Side-chain swaps in a minibinder against Immunity protein 30

The starting design is an 82-residue minibinder that lays two helices against a mostly helical surface of its target, Immunity protein 30. All structures and binding changes described here are a computational model's predictions, not observations.

Target sequence: MRLIFSIMTEENEKTKETAVITAMAKFLSEIWFVDDFRDHPEYLSEIFETILLTEMGNDQDLRIRMINSIRTSKMLAETLGSFSDMEINNACRKIMNA

Starting design: PSREELEKDLKYYKASYETAMKGLKDKNKLLKKIKKAPADGLENKRVKAIAIKATKKLIEAIEKYIAMLEFAIEETEKALAA

Predicted structure:
Amino acid sequence: MRLIFSIMTEENEKTKETAVITAMAKFLSEIWFVDDFRDHPEYLSEIFETILLTEMGNDQDLRIRMINSIRTSKMLAETLGSFSDMEINNACRKIMNA
Amino acid sequence: PSREELEKDLKYYKASYETAMKGLKDKNKLLKKIKKAPADGLENKRVKAIAIKATKKLIEAIEKYIAMLEFAIEETEKALAA
């Protein structure tokens, strides 16, 4: 049996891990269902295409920022979009209720 | 499912409902703000049109989510009453 201090330290780390996982579940549920993140990559792409047709599209820093934003949003939308809405909602609910 | 699990589910669905209702209110305010924003020139008008379309689809998605939560709350309350 570990020392009382070791047991208390291990329990504190599990409590922090649970809090992080719970915050992540809450975040993902809100961006998916309340912010409808499913379509964000497409909206960003449409805006970027419009900007590229203007003089603002000559700004290299803006181009880099837009490309990175589209790529990151696409990674998230594709990851969550590989699951059904029911699967996402049930997983987030179970994590939040744990 | 146990009564305790059902009560946790109900609390979760009600909290999610309140968050979604606030989101719906906020997005309706955002839509009005976008519609009133000036847009000089063809490019700015295109960006405004994209923002309006995106916000309207978001409102529709939130309304669907709210309907799902209302159903889940009702079913959970029925299970707790049984």
């Amino acid at each position: 049996m570990r020392l009382i201090f070791s047991i208390m330290t291990e329990e504190n780390e599990k409590t922090k891990e649970t809090a992080v996982i719970t915050a992540m579940a809450k975040f993902l549920s809100e961006i998916w269902f309340v912010d409808d993140f499913r379509d964000h990559p497409e909206y960003l792409s449409e805006i970027f295409e419009t900007i590229l047709l203007t003089e603002m599209g000559n700004d290299q820093d803006l181009r880099i920022r837009m490309i990175n934003s589209i790529r990151t949003s696409k990674m998230l939308a594709e990851t969550l979009g590989s699951f059904s809405d029911m699967e996402i909602n049930n997983a987030c609910r179970k994590i939040m209720n744990a | 499912p146990s009564r305790e699990e059902l009560e946790k589910d109900l609390k979760y669905y009600k909290a999610s409902y309140e968050t979604a209702m606030k989101g719906l209110k906020d997005k309706n305010k955002l839509l009005k703000k976008i519609k009133k924003a000036p847009a000089d020139g063809l490019e700015n008008k295109r960006v405004k049109a994209i923002a309006i379309k995106a916000t309207k689809k978001l409102i529709e998605a939130i309304e669907k989510y709210i309907a799902m939560l209302e159903f889940a709350i009702e079913e959970t309350e029925k299970a707790l009453a049984a």

On binder helix 1, K8, D9, Y12 and Y13 gather around target R93, M96 and N97, while T19 meets target E30 and K27 pairs with target D35. Helix 2, from E43 to Y65, follows the target from T54 back to F33. Each mutant is made from, and compared with, the reference: the best design so far. Swaps are always in the binder, and target residues are marked as such.

1. Problem: Is predicted binding diminished in the K8N/Y12N/L58K mutant? Solution: Yes, diminished. In the starting design, K8 rests against target N97, Y12 against target R93 and M96, and L58 against target D35 and D36. The mutant cannot be placed reliably, so its contacts are unknown. Losing the aromatic ring may matter, but no single swap can be blamed.

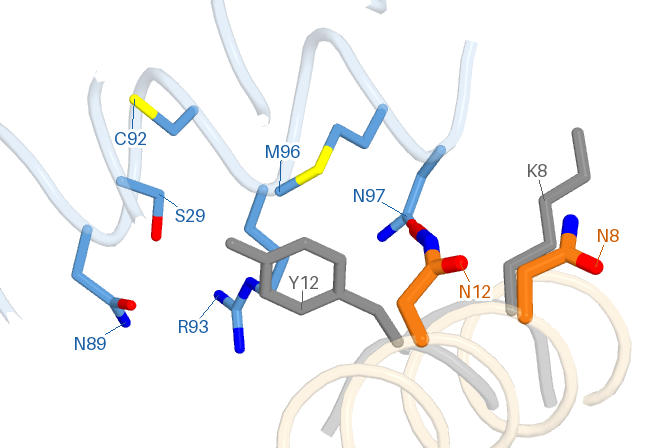
Y12N and K8N near target R93, M96 and N97, with old side chains in gray, new ones in orange and target residues in blue. Each close-up shows one of several predicted models, with close polar atoms joined by dashes; the text goes by what most predictions agree on, which may be fewer bonds.

2. Problem: Which better describes K8I/E43D/R46N: a stronger predicted binder than the reference, or a weaker one? Solution: A far weaker one. K8 normally touches target N97, while E43 and R46 lie against target T54 and T50, respectively. The shorter aspartate and asparagine may fall short of those threonines, though there is no dependable model of the complex to check.

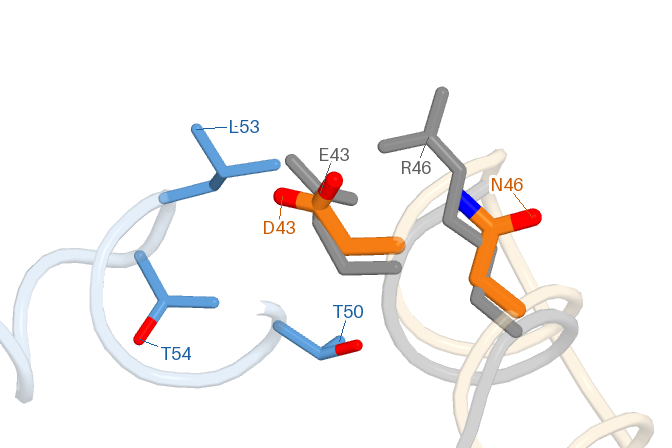
E43D and R46N beside target T50, L53 and T54.

3. Problem: Does Y12K/M21K/K53Q strengthen predicted binding? Solution: No, binding gets weaker. The mutant gives up the ring that covers target R93 and M96, and the charge with which K53, lying along target Y43, pairs with target E46. M21 has no regular partner. The new arrangement is uncertain, but a lysine near target R93 could add repulsion.

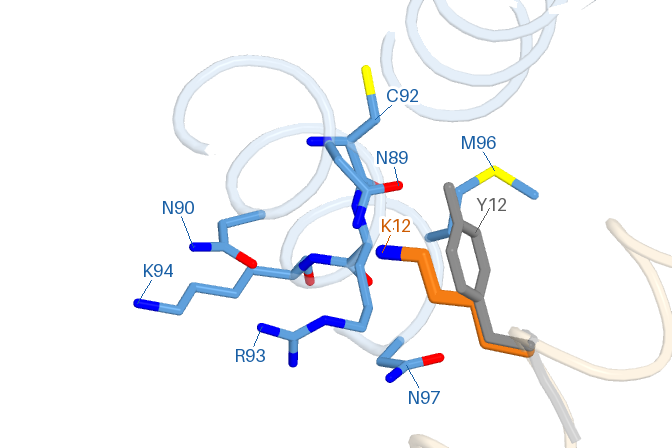
Y12K, overlaid on the earlier design's pose, near target R93, M96 and N97.

4. Problem: Is modelled binding diminished in the V47F mutant? Solution: No, it is enhanced. Valine reaches only target T50, whereas phenylalanine also lies against target I47 and I51. The larger side chain probably helps by covering these nonpolar residues on the target helix. V47F is carried forward into the reference.

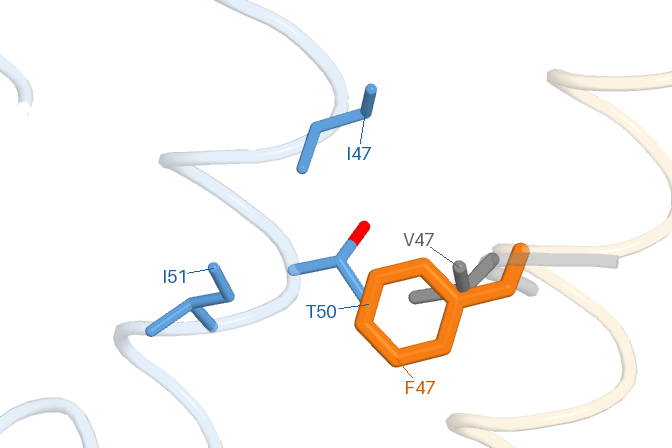
V47F beside target I47, T50 and I51.

5. Problem: Should we expect K57Y to bind more strongly than the reference, or more weakly? Solution: Far more weakly, by prediction. K57 leans on target Y43 in the reference, and forms a salt bridge with target D39 in the starting design. No trustworthy placement emerges for the mutant. A flexible, positive side chain may suit this acidic neighborhood better than a bulky, neutral ring.

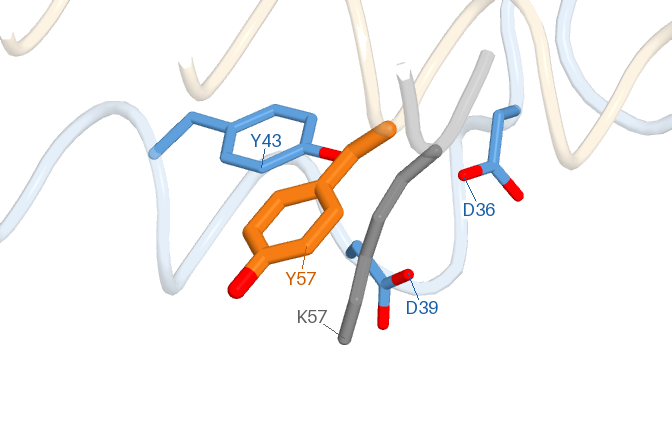
K57Y with target D36, D39 and Y43.

6. Problem: Does Y13L strengthen computed binding? Solution: No, binding gets much weaker. Y13 both presses against target R93 and hydrogen-bonds to it. Leucine has neither a flat ring nor a hydroxyl, which plausibly explains the loss, although how this mutant sits is unresolved.

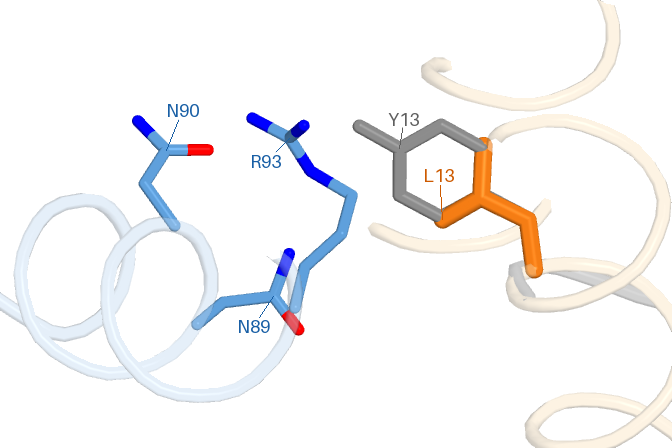
Y13L, superimposed on the earlier design's pose, with target N89, N90 and R93.

7. Problem: Is binding predicted to diminish with Y12Q/Y65L? Solution: Yes, sharply. In the reference, Y12 covers target R93 and M96, and Y65 meets target F33. Both rings go at once, and the model settles on no clear complex. Lost aromatic packing is a reasonable guess, but we cannot divide the cost between the sites.

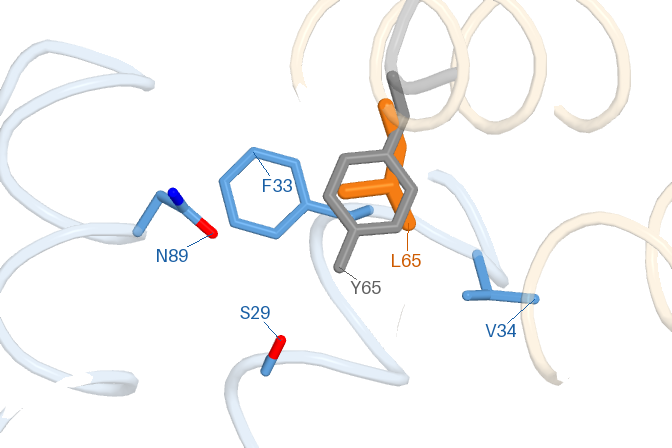
Y65L, laid onto the earlier design's pose, near target F33 and V34.

8. Problem: Is Y12F/Y65K a stronger or a weaker predicted binder than the reference? Solution: A much weaker one. Position 12 keeps a ring to offer target R93 and M96 but loses its hydroxyl, while a charge replaces the ring beside target F33. Lysine seems a poor partner for that nonpolar residue, yet without a reliable structure or separate swaps, Y12F cannot be cleared.

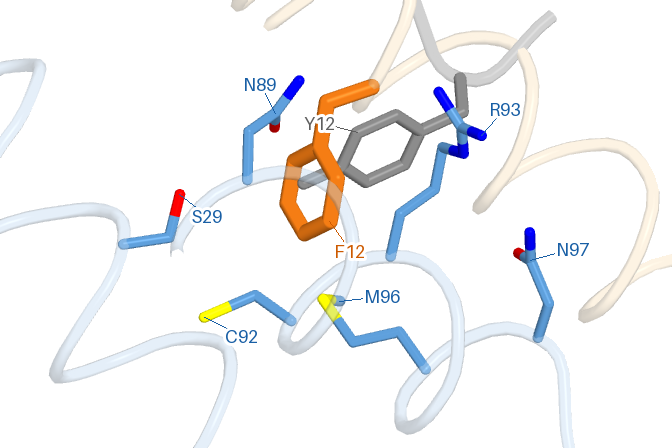
Y12F near target R93, M96 and N97.

9. Problem: Does F47L/A61N strengthen binding in the model? Solution: Yes, it does. L47 keeps target I47 and T50 but lets go of target I51. N61 touches target D36, as alanine does, and adds hydrogen bonds to target R38 and the backbone of target W32 and F33. Elsewhere, E43 gains target T50 and K8 loses its packing against target N97. The new hydrogen bonds are a likely source of the gain, though neither swap is tested alone. Both enter the reference.

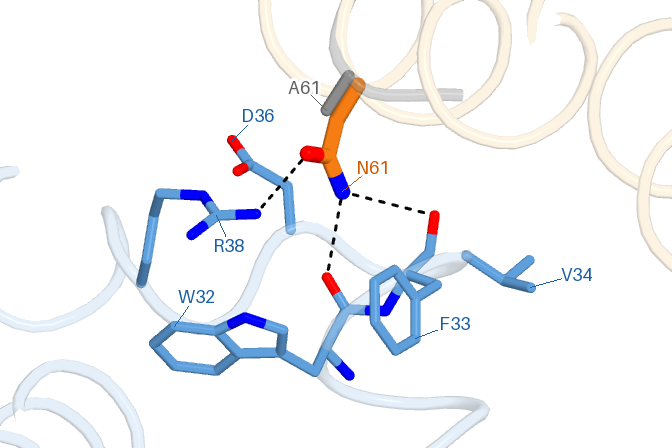
A61N among target W32, F33, D36 and R38.

10. Problem: Is computed binding diminished in the R46L/K57M/N61S mutant? Solution: Yes, greatly. The reference sets R46 against target T50 and K57 against target Y43, with N61 bonding to target R38 and the nearby backbone. The mutant's position is uncertain. Serine may be too short to keep those bonds, and removing positive charges may be costly against this acidic face.

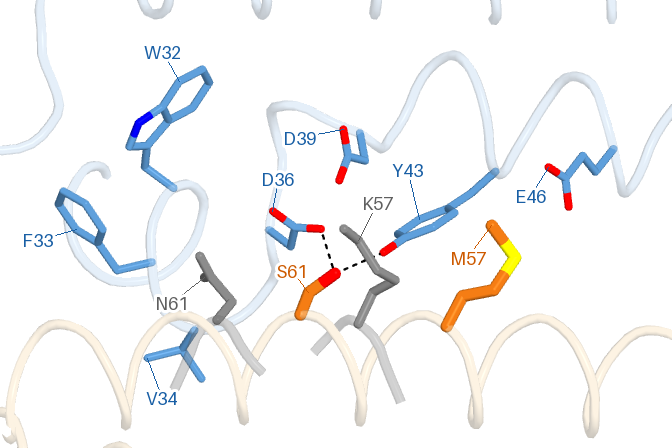
N61S and K57M with target W32, F33, D36, D39 and Y43.

11. Problem: Which better describes E18A: a stronger predicted binder, or a weaker one? Solution: Neither; it binds about equally. Position 18 on helix 1 makes no lasting contact with the target as glutamate or as alanine, which probably explains the indifference. The reference keeps E18.

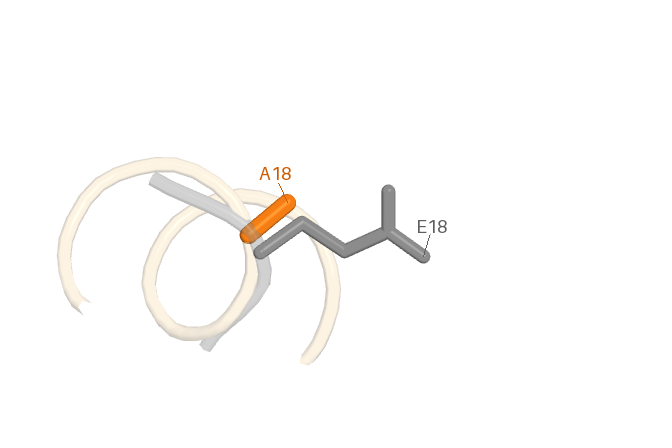
E18A, with no target residue close enough to be drawn.

12. Problem: Does D9N/I50A strengthen predicted binding? Solution: No, binding gets far weaker. N9 still touches target R93 and hydrogen-bonds to target R93 and N97, but the aspartate's salt bridge is gone. A50 loses the isoleucine's hold on target E46 and I47, and nearby E43, L47 and K53 slip off target T50, I47 and Y43, respectively. Salt bridges appear from K27 to target D35 and from K57 to target D39, along with a hydrogen bond from N61 to target D36, but evidently do not compensate. Either swap could be responsible.

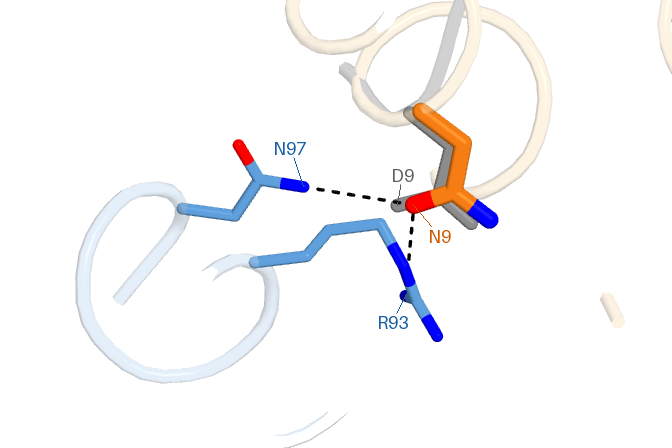
D9N beside target R93 and N97.

13. Problem: Is binding expected to diminish with Y12I/K53G/A54L? Solution: Yes, severely. The ring against target R93 and M96 disappears, as does the lysine that touches target Y43 and pairs with target E46. Glycine may also loosen helix 2, and leucine may crowd target Y43 where A54 fits. With no credible placement of the mutant, these remain conjectures.

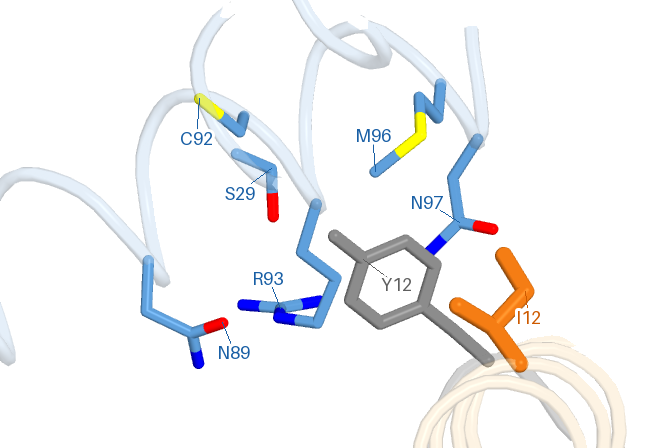
Y12I near target R93, M96 and N97.

14. Problem: Is L47F/L58A/A72L modelled as a stronger binder than the reference, or a weaker one? Solution: A far stronger one. F47 regains target I51 while keeping target I47 and T50. L72 reaches target M86, where alanine has no stable contact. A58 only grazes target D35 and D36, withdrawing a greasy leucine from acidic neighbors. K8 also returns to target N97, and K57 leaves target Y43. Better matching of nonpolar surfaces may explain the gain, but the credit belongs to the set, and all three swaps are carried forward.

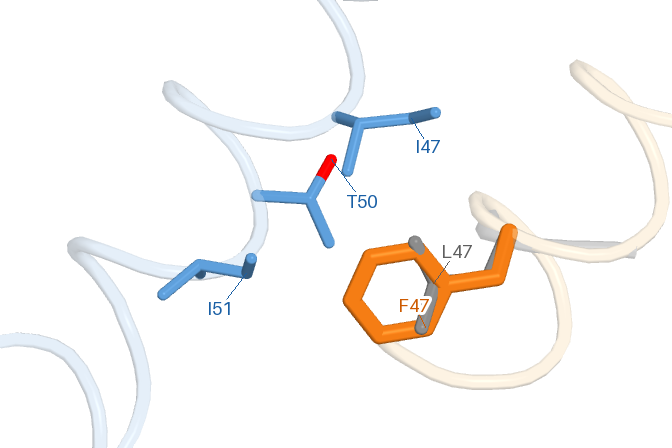
L47F beside target I47, T50 and I51.

15. Problem: Does D9L/Y12F/K53Q strengthen computed binding? Solution: No, binding gets much weaker. L9 still touches target R93 but forfeits the salt bridge to it and the hydrogen bond to target N97. Q53 stays on target Y43 without the lysine's salt bridges to target E42 and E46. F12 keeps target R93 and M96 and adds target N97, from which K8 disengages, while K57 regains target Y43. Since packing largely survives, the lost polar pairings are the likelier cause.

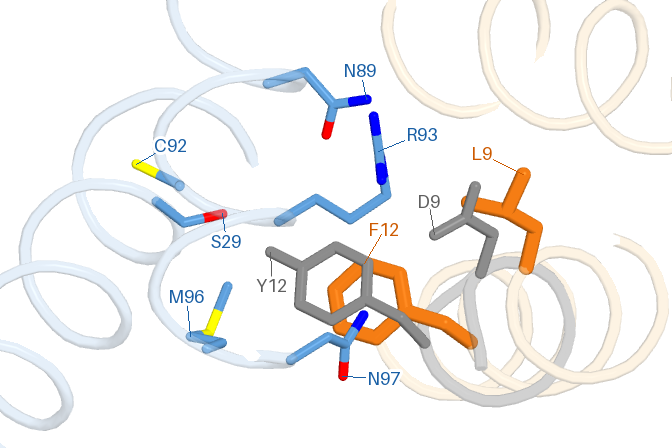
Y12F and D9L with target R93, M96 and N97.

16. Problem: Is predicted binding diminished in the Y13I mutant? Solution: Yes, diminished. Isoleucine still lies against target R93 but cannot make the tyrosine's hydrogen bond. Together with Y13L, this suggests that nonpolar bulk is not enough here, and that the hydroxyl, the ring or both matter.

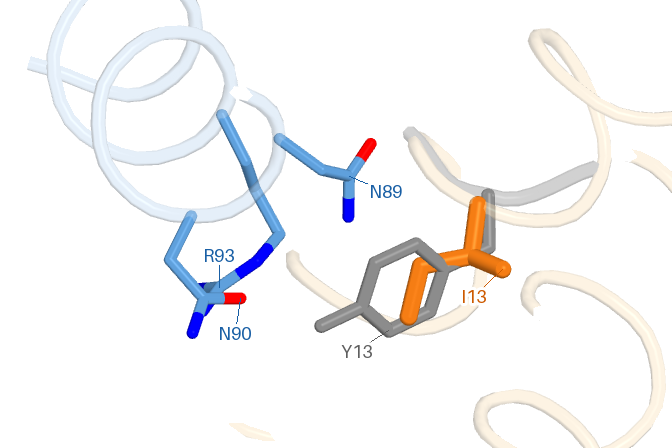
Y13I with target N89, N90 and R93.

The best design overall is mutant 14. It differs from the start by V47F/L58A/A61N/A72L and is predicted to bind far better, with a confidently modelled interface.

Final design: PSREELEKDLKYYKASYETAMKGLKDKNKLLKKIKKAPADGLENKRFKAIAIKATKKAIENIEKYIAMLEFLIEETEKALAA

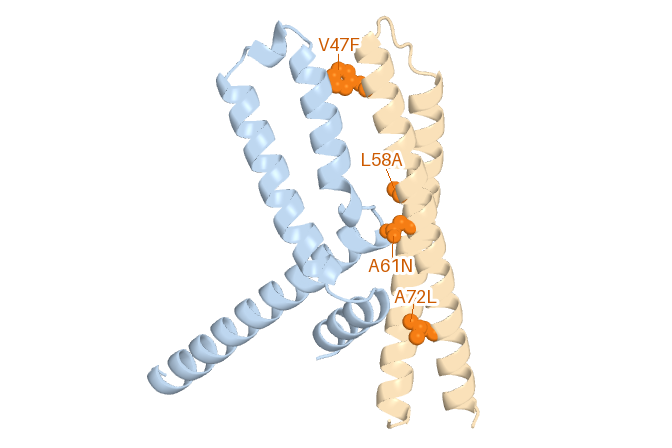
The whole final complex, with the target in pale blue, the binder in pale orange and the side chains that differ from the start as orange spheres.

What, then, does this target want? On helix 1, the predictions favor acidic D9 and aromatic Y12 and Y13 around target R93, with K8 at target N97. The case for Y13 rests on single swaps, whereas the others change only in combination.

On helix 2, they favor a large nonpolar residue at 47 against target I47, T50 and I51, and lysine over tyrosine at 57. Combined swaps also point to I50 for packing, positive K53 beside target E42 and E46, and small residues at 54 and 58. Farther along, they support N61, which in the final design hydrogen-bonds to target R38 and the backbone of target W32 and D35, and Y65 and L72, which join M68 in covering the patch around target F33 and M86.

The predictions argue against trading the interface tyrosines for nonaromatic residues, neutralizing the salt bridges of D9 and K53, or trimming I50. They favor nonpolar reach where the target is nonpolar, and polar partners where it offers charges or exposed backbone.